A tyrosine on a strand, in the company of glutamates and nonpolar side chains, marks the site that this antibody Fv faces on an SH3 domain-containing protein from Clostridiaceae. All structures and binding effects here come from computation, not measurement.

Target: MKYRVVFPHIANEINFLDLKKGDRVVKGEEFIGNPVWKNWVYCISEGTLREGWIPKQLLADLGEEYYLTEDYTSKELDCSKGDILIPMNEMNGWAFCVNPEKQTRGWVPLAKLELMI

Starting Fv: VH: QVQLVESGGGVVRPGRSLRLSCAASGFDFKTYGMNWVRQAPGKGLEWVAYILLKSKMIYYRDSVKGRFTISRDDSKNTLYLQMNSLRTEDTAVYYCARRTVDPSDSGSQSYIIDVWGLGTTVTVSS VL: DIVMTQSPLSLSVTPGEPASISCRSSQSSLLSNGNRRLDWYLQKPGHSPQLLIYLVSNRFSGVPDRFSGSGSGTEYTLKISRVEAEDVGVYYCMQAGENSATFGQGTKLEIK

Numbering runs sequentially along each chain. Antibody residues are labelled VH or VL, and all others are the target's. Each variant is built on and compared with the reference, the best design so far.

The first variant pairs VH Val101→Trp with VH Ser108→Gln, both in CDR-H3. The valine rests on Tyr42 and hydrogen-bonds to Glu29 through its backbone, while the serine bonds to Asn12. The edits are predicted to make the antibody bind far worse. No reliable pose emerges. Tryptophan may be too bulky here, but either edit could be responsible.

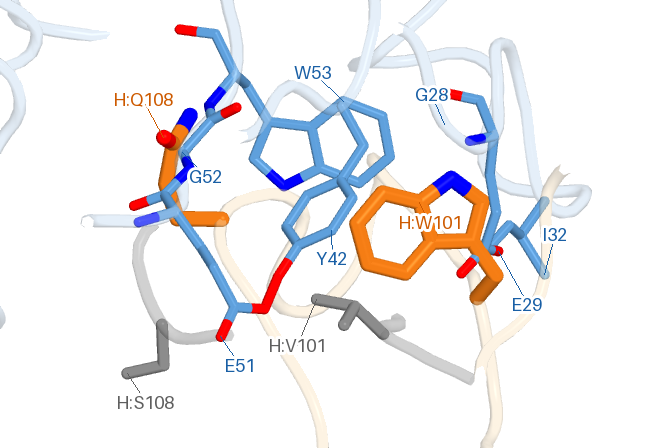
VH Val101→Trp and VH Ser108→Gln laid onto the reference pose near Glu29, Tyr42 and Trp53, with old side chains gray, new ones orange and target residues blue. Here and below, any dashes link polar atoms that lie close in one sampled model; the text counts only contacts that most of the models share.

In the same loop, VH Thr100→Arg and VH Pro103→Tyr replace a threonine that hydrogen-bonds to Glu29 and a proline that grazes Asn34 and Trp37. Predicted affinity is far lower than the reference's. Again the pose is uncertain; larger side chains or the loss of proline's stiffness may distort the loop.

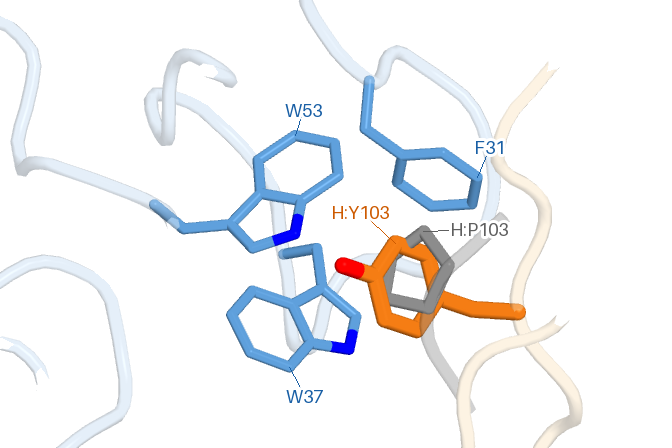
VH Pro103→Tyr beside Phe31, Trp37 and Trp53.

VH Asp102→Ile changes a CDR-H3 aspartate with no lasting target contact. With this edit, predicted binding improves greatly, and the variant becomes the reference. Isoleucine settles against Phe31, whose nonpolar ring probably suits a hydrocarbon better than a charge. Elsewhere, the VH Asp105 backbone gains hydrogen bonds to His9 and Lys112, while some polar contacts go, including the salt bridge from VH Lys54 to Glu64.

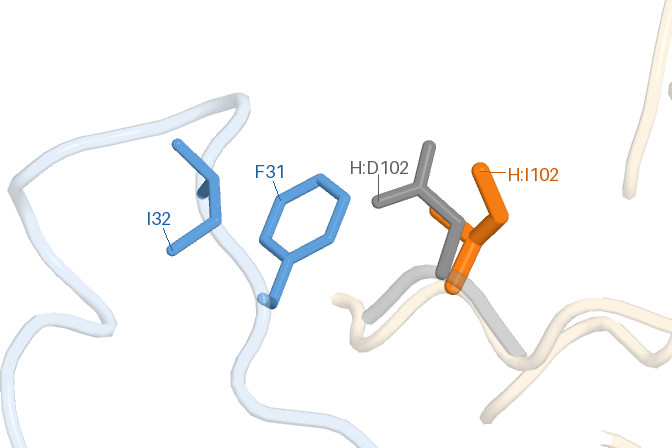
VH Asp102→Ile with Phe31 and Ile32.

Next come VH Leu52→Ser in CDR-H2 and VH Ser104→Gly in CDR-H3. The leucine lies against Ile44, and the serine brushes Trp37. Together the edits are expected to make the antibody bind better, and both are carried forward. The new residues only skim those same partners, but VH Thr31 gains a backbone-to-backbone hydrogen bond with Glu29, VH Val101 leans on Glu29, and VH Tyr111 bonds to Tyr42. Smaller residues may let the loops reseat, although VH Asp105 loses its backbone bonds. Neither edit can be credited alone.

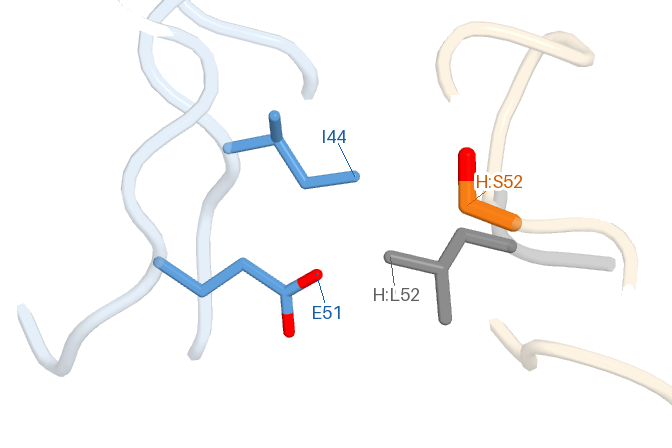
VH Leu52→Ser near Ile44 and Glu51.

VH Gly107→Asn adds a side chain where CDR-H3 lightly touches His9, Glu13, Glu76 and Trp94. Computed affinity is similar, so the reference stays. The asparagine makes only glancing contact with Ile10, Ala11 and Asn12, and VL Ser32 loses a hydrogen bond to the Asn12 backbone.

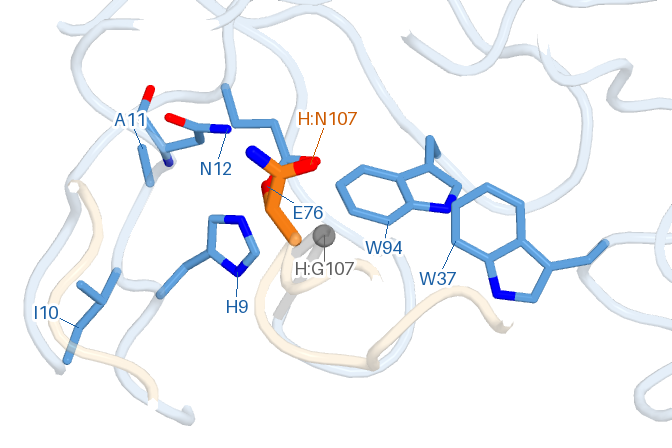
VH Gly107→Asn among His9, Ile10, Ala11, Asn12 and Glu76.

In CDR-L1, VL Ser32→Thr alters a serine bonded to the backbone of Ala11 and Asn12. With threonine, modelled binding holds steady, and the edit is not kept. The new residue merely brushes Asn12 and Ile14, suggesting that those hydrogen bonds contribute little.

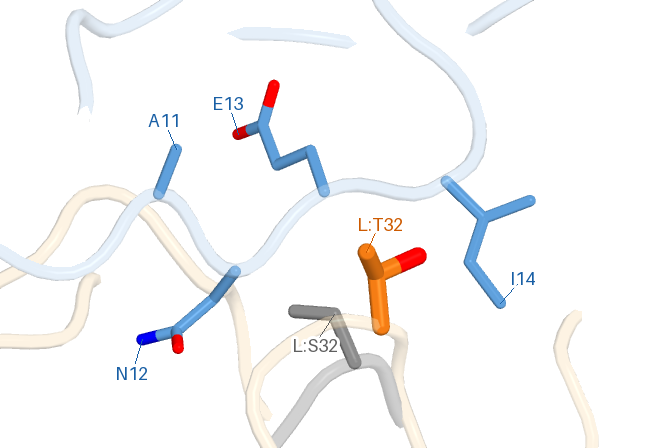
VL Ser32→Thr alongside Ala11, Asn12 and Ile14.

VH Gln109→Gly removes a CDR-H3 side chain that grazes Glu13, Tyr42 and Trp53. This is predicted to make the antibody bind better, and the edit joins the reference. Glycine has no stable contact itself, but the VH Gly107 backbone now bonds to Trp53, and VH Tyr111 presses against Tyr42. Extra room or flexibility probably helps these neighbours fit.

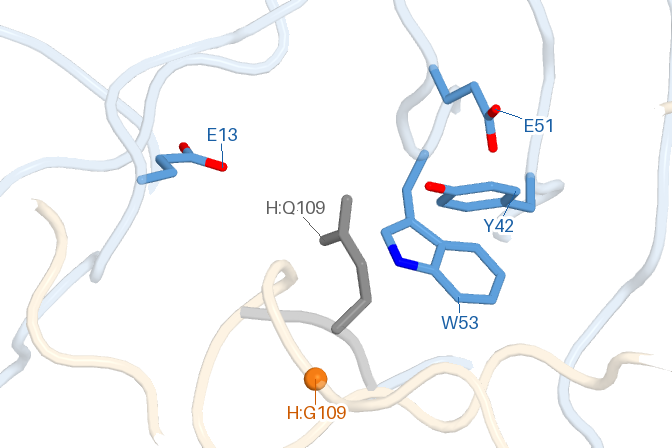
VH Gln109→Gly with Glu13, Tyr42 and Trp53.

VH Lys56→Ile replaces a CDR-H2 lysine that lies against Val26 and Glu46, forming a salt bridge with the latter. Predicted affinity is lower than the reference's. Isoleucine touches both residues and Ile44 as well, but cannot pair with a charge, and VH Tyr111 loses its packing against Tyr42. The added nonpolar contact apparently does not repay these losses.

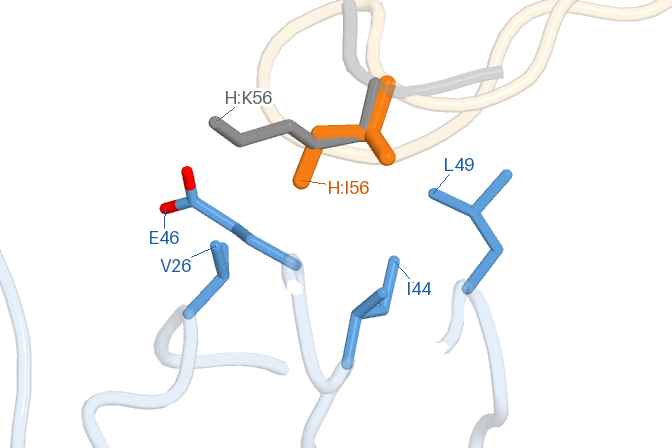
VH Lys56→Ile facing Val26, Ile44 and Glu46.

Another variant combines VH Gly107→Asn with VH Tyr111→Phe. The glycine's backbone bonds to Trp53 and Glu76, and the tyrosine both touches and hydrogen-bonds to Tyr42. With this pair, computed binding weakens sharply. Asparagine rests on Glu76 and retains that bond but not the one to Trp53, while phenylalanine meets Tyr42 without bonding. Either loss could matter, since the earlier asparagine variant was built before the Trp53 bond formed.

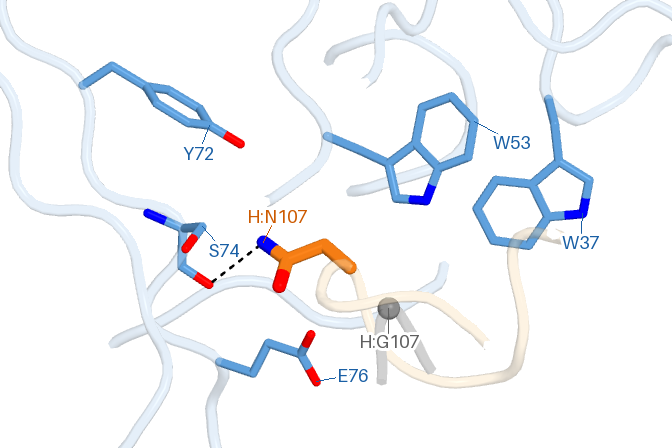
VH Gly107→Asn near Trp37, Trp53 and Glu76.

VH Val101→Leu lengthens a residue nestled among Glu29, Tyr42 and Trp53, with its backbone bonded to Glu29. The edit is predicted to make the antibody bind far worse. Leucine still reaches both rings but loses Glu29. VH Ile102 also leaves Phe31 and VH Tyr111 leaves Tyr42, though VH Leu53 gains contact there. One extra carbon seems enough to displace the loop.

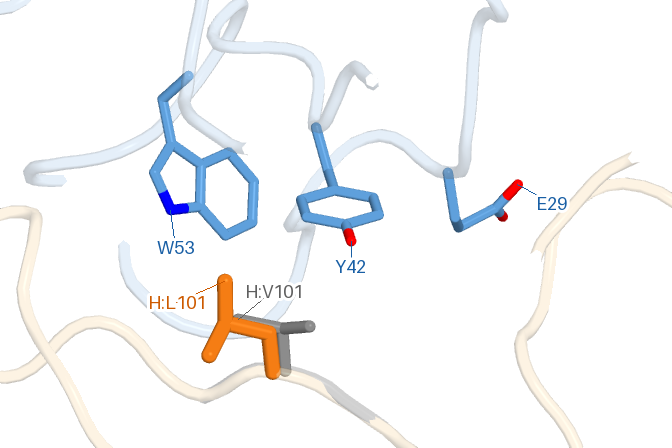
VH Val101→Leu with Glu29, Tyr42 and Trp53.

VL Asn33→Arg changes a CDR-L1 residue that leans on Asn12. Expected affinity is similar, and the reference stands. Arginine keeps that contact, bonds to the Ala11 backbone and forms a salt bridge with Asp78. The contacts do not explain the lack of gain.

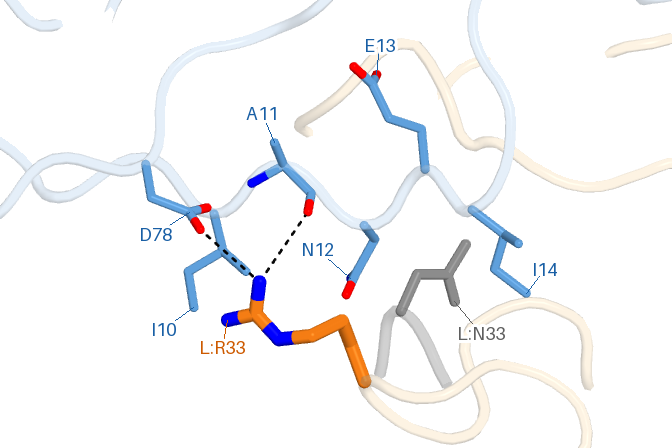
VL Asn33→Arg beside Ala11, Asn12 and Asp78.

Back in CDR-H3, VH Ser106→Tyr replaces a serine that sits against Ala11 and bonds to its backbone. With tyrosine, predicted binding weakens greatly. The ring lies in a different patch that includes Trp40, Tyr72, Glu76 and Trp94. Despite some new polar contacts, VH Asp105 ends up near the like-charged Glu76, VH Ile102 loses Phe31, and VH Lys56 no longer rests on Val26 or Glu46. Accommodating the ring probably costs more than it earns.

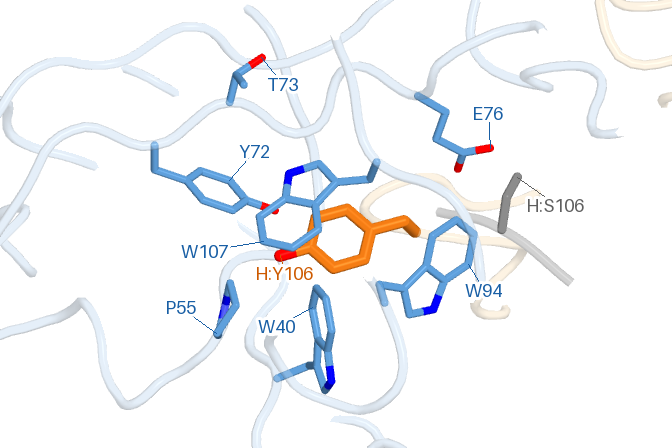
VH Ser106→Tyr near Trp40, Tyr72, Glu76 and Trp94, with the reference laid onto the variant's pose.

VL Asn33→Ser shortens the residue resting on Asn12. The antibody is predicted to bind about the same, and asparagine stays. Serine only skims Ile10 and Asn12, so this position appears to bear little load.

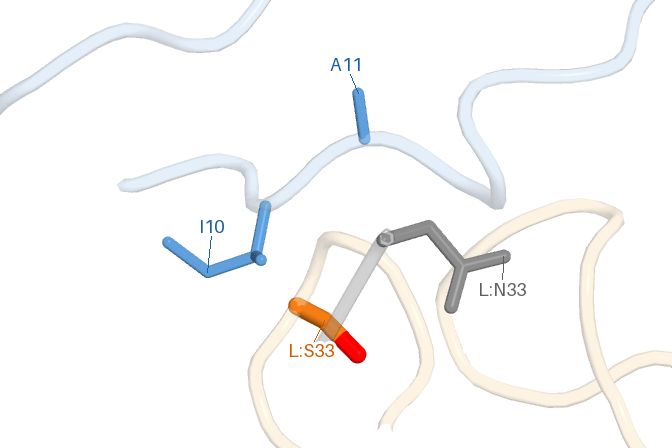
VL Asn33→Ser by Ile10 and Ala11, with the reference laid onto the variant's pose.

VH Ser106→Thr comes with VL Asn99→Leu in CDR-L3. The serine holds Ala11, while the asparagine has no consistent target partner. Computed affinity is far lower than the reference's. Threonine sits against His9 without the Ala11 bond, leucine grazes Glu51, and VH Tyr111 loses its packing against Tyr42. Losing Ala11 is a plausible cause, but the edits are not tested separately.

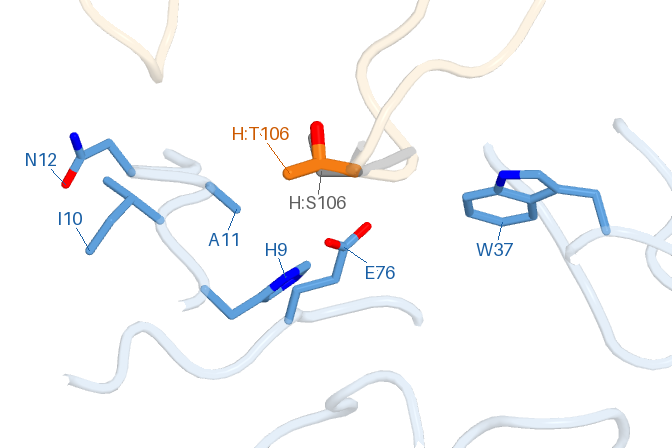
VH Ser106→Thr among His9, Ala11 and Asn12.

The best design overall carries VH Leu52→Ser, VH Asp102→Ile, VH Ser104→Gly and VH Gln109→Gly. Its interface is confidently modelled, and it is predicted to bind far better than the start.

Final Fv: VH: QVQLVESGGGVVRPGRSLRLSCAASGFDFKTYGMNWVRQAPGKGLEWVAYISLKSKMIYYRDSVKGRFTISRDDSKNTLYLQMNSLRTEDTAVYYCARRTVIPGDSGSGSYIIDVWGLGTTVTVSS VL: DIVMTQSPLSLSVTPGEPASISCRSSQSSLLSNGNRRLDWYLQKPGHSPQLLIYLVSNRFSGVPDRFSGSGSGTEYTLKISRVEAEDVGVYYCMQAGENSATFGQGTKLEIK

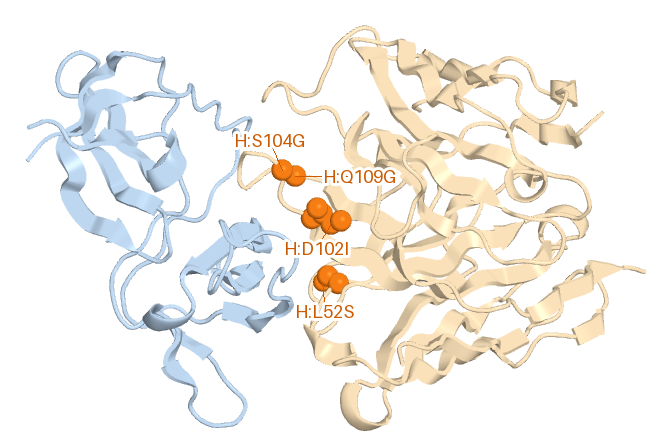
The final complex, with the target pale blue, the antibody pale orange and side chains that differ from the start as orange spheres.

The predictions favor an interface carried mainly by CDR-H3. Compact nonpolar residues meet the target's aromatic rings: VH Val101 on Tyr42 and Trp53, VH Ile102 on Phe31, and VH Pro103 on Phe31, Trp37 and Trp53. Small residues follow, with VH Ser106 and VH Ser108 bonding to the backbone around Ala11, VH Gly107 bonding to Trp53 and Glu76, and VH Gly109 probably leaving room for VH Tyr111 on Tyr42. Positive charges at VH Lys56 and VH Arg99 answer Glu46 and Glu51, while VL positions 32 and 33 tolerate the substitutions tried. The predictions argue against enlarging VH Val101 or VH Ser106, trading the VH Lys56 salt bridge for nonpolar contact, or leaving aspartate at VH position 102.